Nanobody design against an Lrp/AsnC family regulator from Thalassovita

The starting design is a nanobody (VHH) that sits with its CDR2 against a helix of the target, an Lrp/AsnC family transcriptional regulator from Thalassovita, while CDR3 reaches an adjacent loop. Every structure and binding effect described here is a computational prediction, not a measurement.

The target sequence, possibly one domain of the protein: MTTCVFVQIRCKPGTTYRVAEDITLREIHSELYSTSGDYDLLMKLYIPSDQDVGKFINDHLLDIPGIERSLTTLTFKAF

The starting nanobody: DVQLVESGGGLVQPGGSLRLSCAASESISGVLLMAWYRQGPGEQRELVAVIFLTGRISYADSVKGRFTISRDNAKNMVYLLMSNLRPEDTAVYYCNRGRNAPWGQGTQVTVSS

A model of the two together, with the target as the first chain:
Amino acid sequence: MTTCVFVQIRCKPGTTYRVAEDITLREIHSELYSTSGDYDLLMKLYIPSDQDVGKFINDHLLDIPGIERSLTTLTFKAF
Amino acid sequence: DVQLVESGGGLVQPGGSLRLSCAASESISGVLLMAWYRQGPGEQRELVAVIFLTGRISYADSVKGRFTISRDNAKNMVYLLMSNLRPEDTAVYYCNRGRNAPWGQGTQVTVSS
Repeated sequence: MTTCVFVQIRCKPGTTYRVAEDITLREIHSELYSTSGDYDLLMKLYIPSDQDVGKFINDHLLDIPGIERSLTTLTFKAF
Repeated sequence: DVQLVESGGGLVQPGGSLRLSCAASESISGVLLMAWYRQGPGEQRELVAVIFLTGRISYADSVKGRFTISRDNAKNMVYLLMSNLRPEDTAVYYCNRGRNAPWGQGTQVTVSS
């Protein structure tokens, strides 16, 4: 069983496409978009339910050069 | 539905070369990435090479310096030039737009002494 999670990612100026490529090479996401506003990327992913979501994001995403901060949104029910 | 047809596989001796081809049924000029994957006997499918729309290329460590990915947008083709082949390169090779897209039949590469 997996949990659907959205992560908004803010990147250092000029690094957004490189960060997006690095995420893609890790093959952890189901969808990835560039966005307007305070964040630069929106990622959708599925995390095994027996794993700590915060630790998963920290271990698999946040070491990518260029990421300044992230905001993780858990989901509970899809309609 | 984009169809991808792999070809160019075969039997080759260690140290040999092959060029794999991937023909796409629709234009690939706007596609974010094209990639080659491979699956050896009893193994999971692994990413071998990626070419991004930006022109950035990435290779798995096991094939760096031996394999070259390229794309020809005019011919709607993606290629994988494989050099200095080793028995561990034996696998079915697939091209794809990413792991979550539908897979083709692949092309078998066998490296045997």

Residues are numbered sequentially along each chain, not by an antibody scheme. In the binder's CDR2, Phe52 rests on the target's Glu21, Thr24 and Leu25, Thr54 hydrogen bonds to Glu21, and Ser58 touches Leu25. The binder's Arg56 forms salt bridges with Glu21 and Asp22 while lying against the like-charged Arg18. From CDR3, Arg99 makes a salt bridge to the target's Glu27. Each round changes the best design so far, which I call the baseline.

Round 1 puts aspartate in place of the binder's Ser58, which touches the target's Leu25. Against the baseline, this lowers predicted affinity. No reliable pose emerges, but a carboxylate probably sits poorly beside a leucine on an already acidic surface.

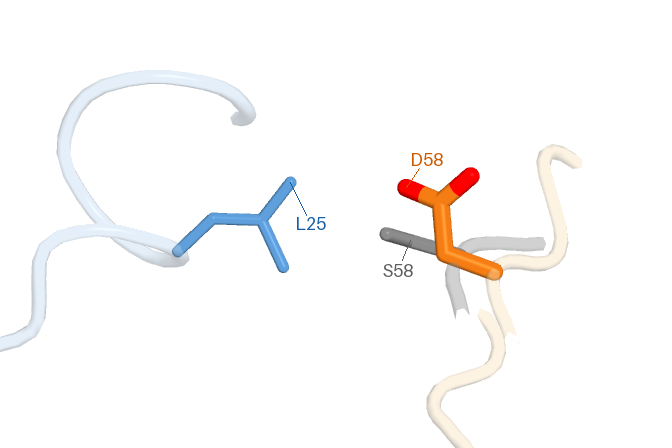
Aspartate in place of Ser58 near Leu25, with the old side chain gray, the new one orange and target residues blue. Here and below, any dashes link polar atoms that lie close in one sampled model; the text follows the consensus of the predictions, so the two can differ.

In round 2 the binder gets valine in place of Arg56, the partner of Glu21 and Asp22, and methionine in place of Ser58, next to Leu25. What follows for modelled binding is impairment. The pose is uncertain. Valine cannot form salt bridges, a plausible cost, though the methionine may contribute.

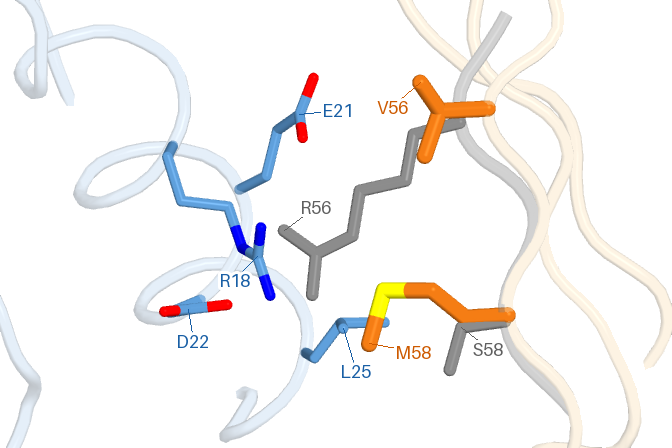
Valine for Arg56 and methionine for Ser58, laid onto the earlier pose, with the target's Arg18, Glu21, Asp22 and Leu25.

Round 3 tries tryptophan in place of Leu32, a CDR1 residue with no steady target contact. Predicted binding is greatly enhanced, and this becomes the baseline. Trp32 lies against the target's Tyr17, Ala20 and Glu21. The broad indole ring apparently covers a stretch of helix that leucine leaves unused.

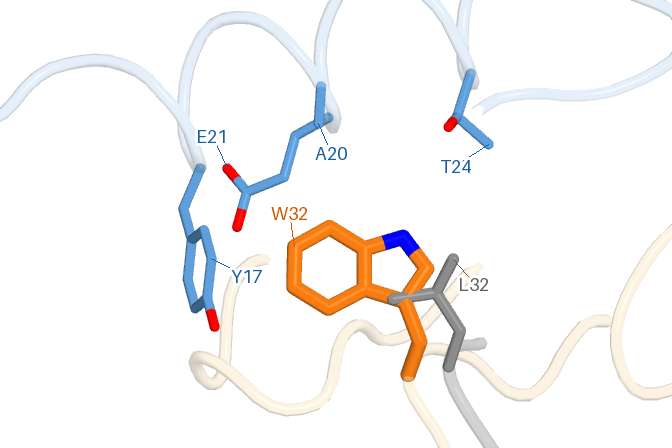
Tryptophan in place of Leu32, with the target's Tyr17, Ala20, Glu21 and Thr24.

Round 4 brings alanine in place of Leu33 in CDR1, which only grazes the target's Thr24, and methionine in place of Leu53 in CDR2, which has no lasting contact. The pair raises computed affinity, and both are carried forward. Neither residue gains a contact, but hydrogen bonds appear elsewhere: binder Trp32 to Thr24, framework Tyr37 to the target's Glu27, and Arg99 to the Glu27 backbone. The loops may be settling differently, though I can't say which change is responsible.

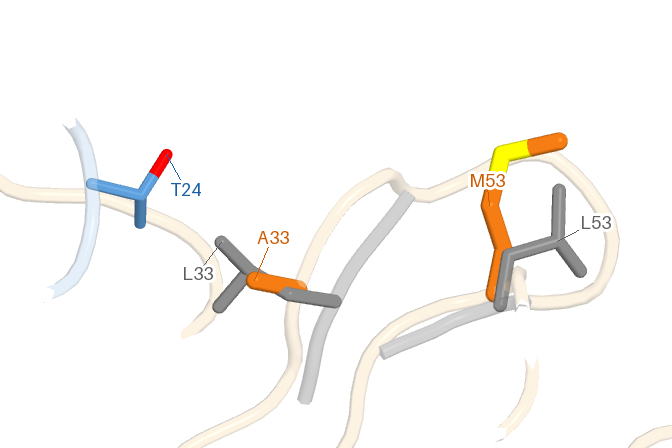
Alanine for Leu33 and methionine for Leu53, with the target's Thr24.

For round 5, the binder takes tryptophan in place of Phe52, which rests on Glu21, Thr24 and Leu25, and lysine in place of Arg56, which bridges to Glu21 and Asp22. The predicted result is severe impairment, with no trustworthy pose. The larger ring may not fit, and lysine may not span both acids as arginine does.

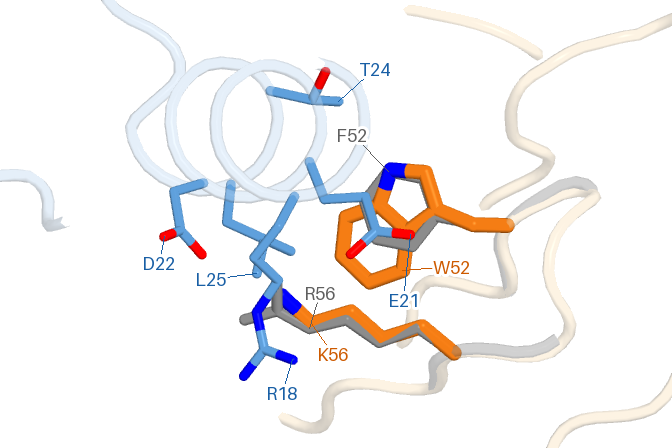
Tryptophan for Phe52 and lysine for Arg56, laid onto the earlier pose, with the target's Arg18, Glu21, Asp22, Thr24 and Leu25.

Round 6 has serine in place of the binder's Thr54, which hydrogen bonds to Glu21. Modelled binding is roughly preserved, and the baseline stands. Serine makes the same bond, suggesting that threonine's methyl group adds little.

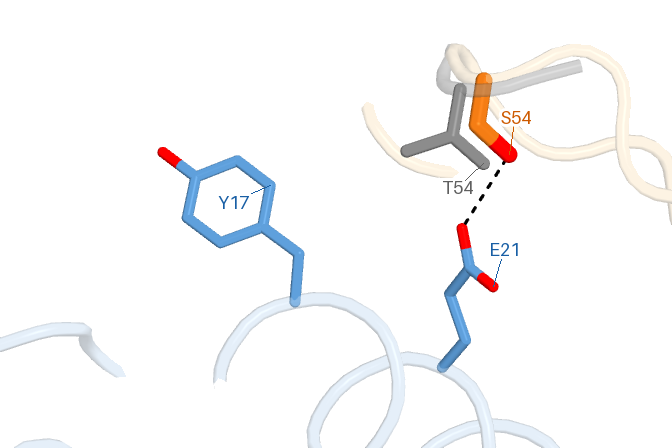
Serine in place of Thr54, with the target's Tyr17 and Glu21.

Round 7 puts leucine in place of both Val50 and Arg99. Val50, in CDR2, touches the target's Leu25, while Arg99 lies along Glu27 and hydrogen bonds to the backbone of Glu27 and His29. This sharply lowers predicted affinity. Leu50 still meets Leu25 and Thr54 picks up contact with Tyr17, but Leu99 only leans on His29. Losing arginine's polar contacts is a likely cause, although crowding at position 50 is possible too.

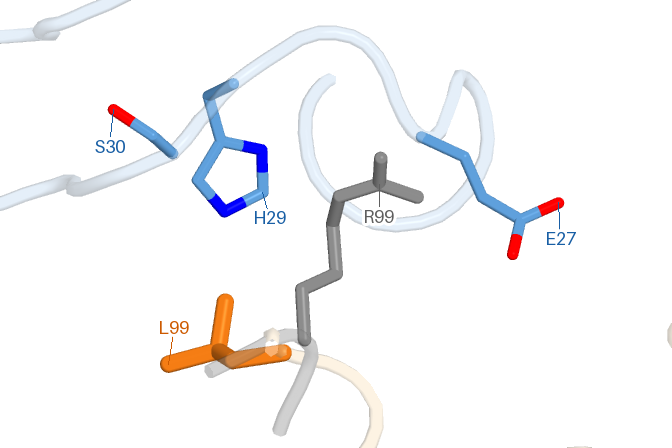
Leucine in place of Arg99, with the target's Glu27, His29 and Ser30.

In round 8 the only change is alanine in place of Val50, the binder residue against Leu25. There is essentially no net effect on computed binding, so valine stays. Alanine hardly reaches Leu25, which suggests that this contact carries little weight.

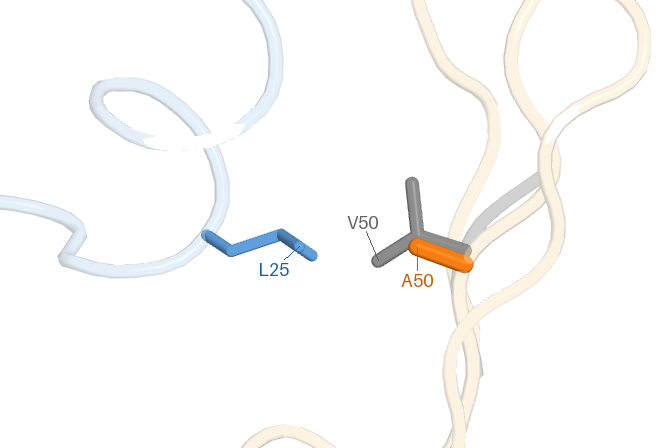
Alanine in place of Val50, with the target's Leu25.

Round 9 tests arginine in place of the binder's Phe52, the ring over Glu21, Thr24 and Leu25. Predicted binding is greatly diminished, and the complex cannot be placed with confidence. Even with a glutamate nearby, a flexible charged chain seems no substitute for a snug nonpolar ring.

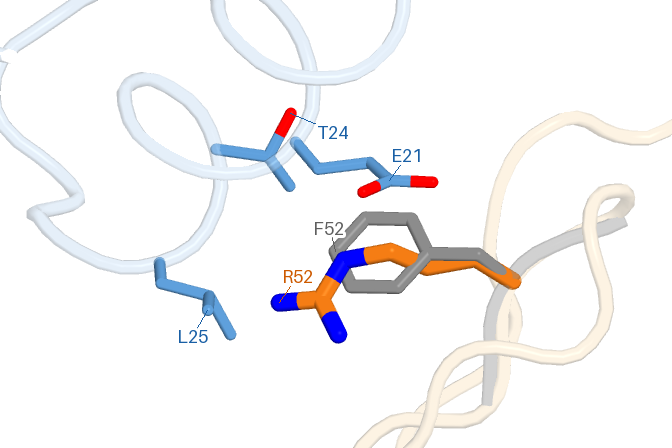
Arginine in place of Phe52, laid onto the earlier pose, with the target's Glu21, Thr24 and Leu25.

Round 10 uses lysine in place of both Ser58, beside Leu25, and Arg99, which bonds to the target's loop backbone. Relative to the baseline, modelled affinity falls. Lys58 still touches Leu25. Lys99 keeps the packing and backbone bond at Glu27 but lacks the bond to His29. Arginine's wider set of donors may matter, or the charge beside Leu25 may be unwelcome.

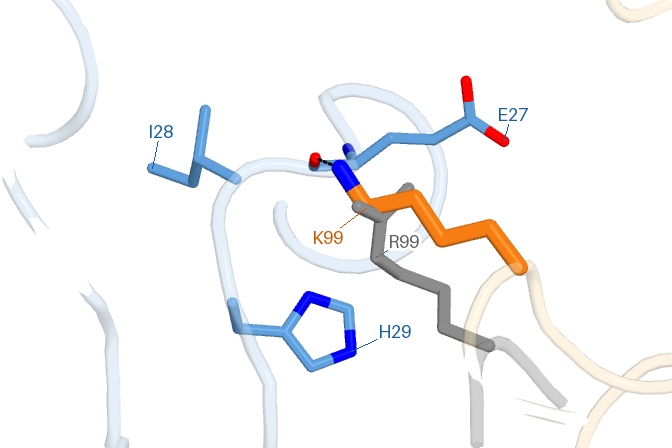
Lysine in place of Arg99, with the target's Glu27, Ile28 and His29.

In round 11 the binder receives leucine in place of Trp32, which covers Tyr17, Ala20 and Glu21 and bonds to Thr24, and leucine in place of Phe52, which covers Glu21, Thr24 and Leu25. Heavy impairment of binding is predicted. No dependable pose remains, presumably because both rings are gone from the helix. Round 3 already points to a cost at position 32, so the share due to Leu52 is unknown.

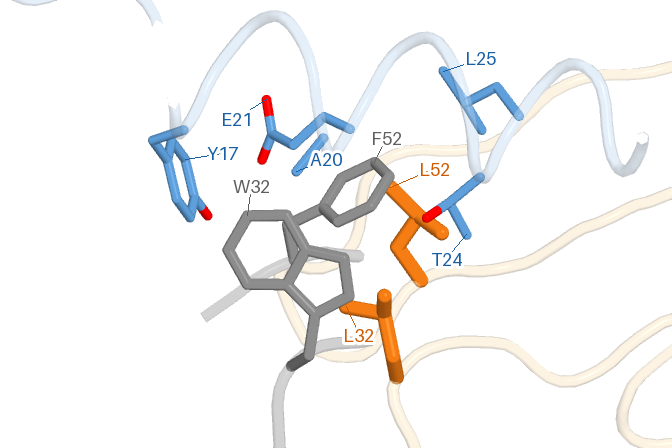
Leucine for both Trp32 and Phe52, with the target's Tyr17, Ala20, Glu21, Thr24 and Leu25.

Round 12 combines arginine in place of Phe52, on the helix face, with lysine in place of Thr54, the hydrogen bond partner of Glu21. Computed binding is strongly diminished, and the pose is unresolved. Arg52 alone does similar damage, so this says little about Lys54 except that it offers no rescue.

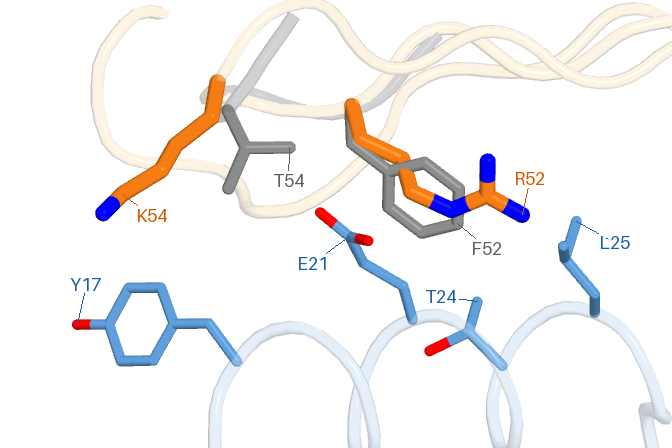
Arginine for Phe52 and lysine for Thr54, laid onto the earlier pose, with the target's Tyr17, Glu21, Thr24 and Leu25.

Round 13 has asparagine in place of Arg56, which pairs with Glu21 and Asp22, and tryptophan in place of Arg99, which holds the loop at Glu27 and His29. Predicted affinity drops far below baseline. Asn56 touches and hydrogen bonds to Glu21 but makes no salt bridges, and Trp99 rests on Thr24 and His29 without the backbone bonds. Removing two positive charges that face acidic residues probably outweighs the new packing.

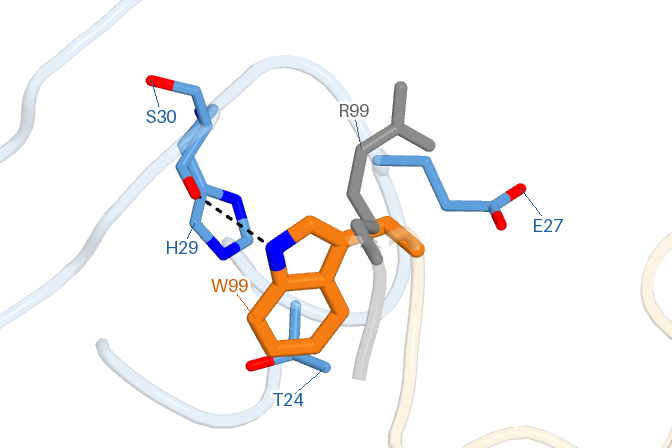
Tryptophan in place of Arg99, with the target's Thr24, Glu27, His29 and Ser30.

In round 14 the binder gets isoleucine in place of Val31, a CDR1 residue without steady contact, and threonine in place of Val50, against Leu25. What follows for modelled binding is enhancement, and both changes join the baseline. Ile31 still makes no steady contact, and Thr50 touches Leu25 as valine does. In CDR3, Asn100 gains a hydrogen bond to the His29 backbone while Arg99 loses its bond to the Glu27 backbone. These contacts don't clearly explain the gain or assign it to either change.

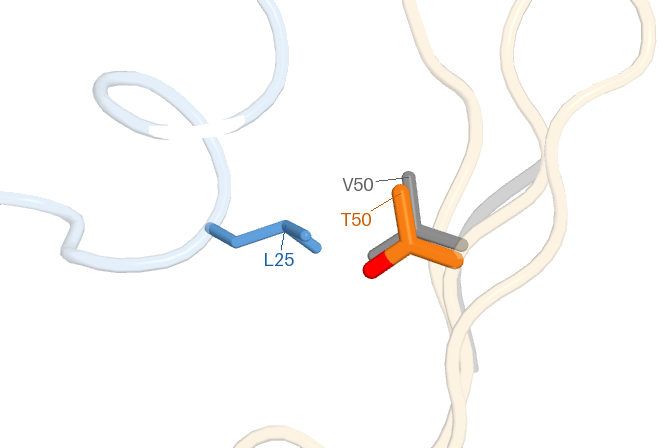
Threonine in place of Val50, with the target's Leu25.

Round 15 returns to serine in place of Thr54, the binder's hydroxyl at Glu21, on this newer baseline. Predicted binding is about preserved, and threonine stays. The hydrogen bond survives again, so either small hydroxyl residue seems to serve.

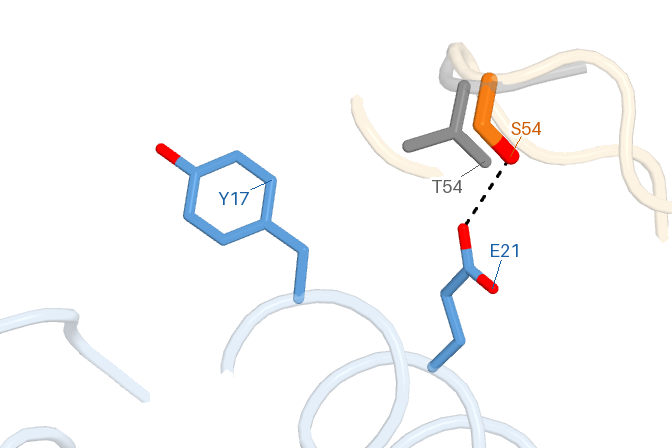
Serine in place of Thr54 on the newer baseline, with the target's Tyr17 and Glu21.

Round 16 puts tyrosine in place of the binder's Phe52, which sits on Glu21, Thr24 and Leu25. This lowers computed affinity by a wide margin and leaves no convincing pose. Only a hydroxyl is added, so I infer a tight site with little room for extra bulk or a buried polar group.

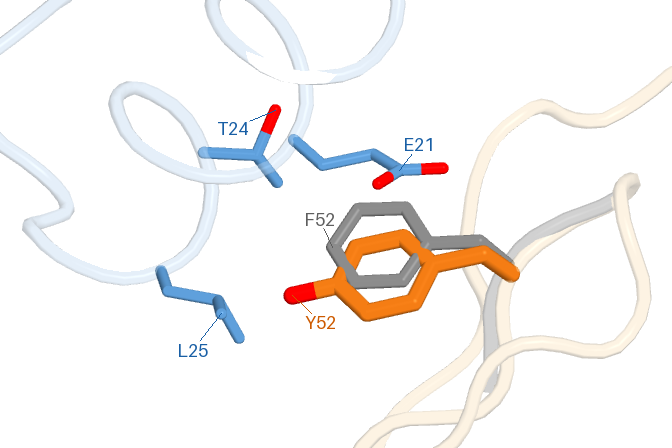
Tyrosine in place of Phe52, laid onto the earlier pose, with the target's Glu21, Thr24 and Leu25.

In round 17 the binder takes tryptophan in place of Arg56, the partner of Glu21 and Asp22, and leucine in place of Ser58, beside Leu25. The prediction is major impairment, with no settled pose. Lost salt bridges and added bulk could both contribute.

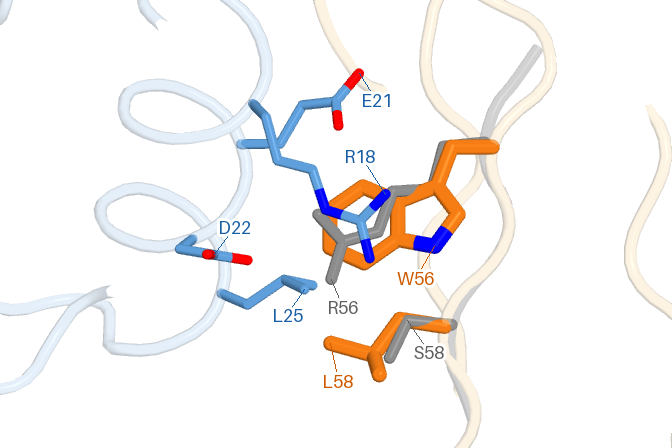
Tryptophan for Arg56 and leucine for Ser58, laid onto the earlier pose, with the target's Arg18, Glu21, Asp22 and Leu25.

The best design overall comes from round 14 and carries Ile31, Trp32, Ala33, Thr50 and Met53. It is predicted to bind far better than the start, with a confidently modelled interface.

Its sequence: DVQLVESGGGLVQPGGSLRLSCAASESISGIWAMAWYRQGPGEQRELVATIFMTGRISYADSVKGRFTISRDNAKNMVYLLMSNLRPEDTAVYYCNRGRNAPWGQGTQVTVSS

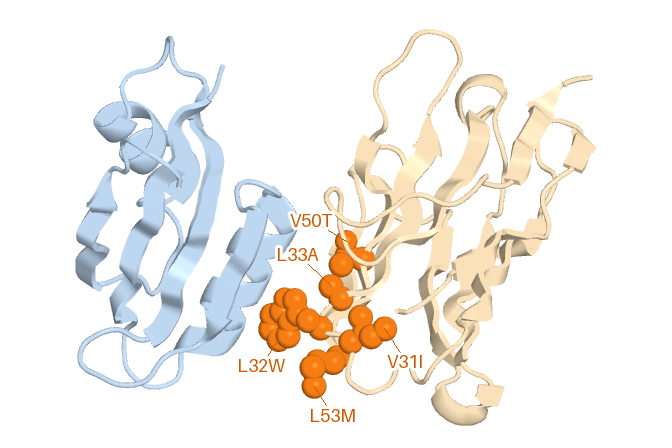
The final complex, with the target pale blue, the binder pale orange and side chains that differ from the start as orange spheres.

Against this target, the predictions favor two binder rings on the helix: tryptophan at 32, covering Tyr17, Ala20 and Glu21 and bonding to Thr24, and phenylalanine at 52, over Glu21, Thr24 and Leu25. They favor arginine at 56 for Glu21 and Asp22, and at 99 for a salt bridge to Glu27, though both were only ever replaced alongside another change. The binder's framework Tyr37 and Leu47 also meet Glu27, and Asn100 bonds to the His29 backbone.

Around that core, the predictions favor small binder residues: threonine or serine at 54 for Glu21, serine at 58, and some latitude at 50, where threonine arrives together with Ile31. Ala33 and Met53 are likewise supported only as a pair. The changes to avoid, on these predictions, are replacing Phe52 even with tyrosine, putting an acid at 58, and giving up Trp32 or either arginine.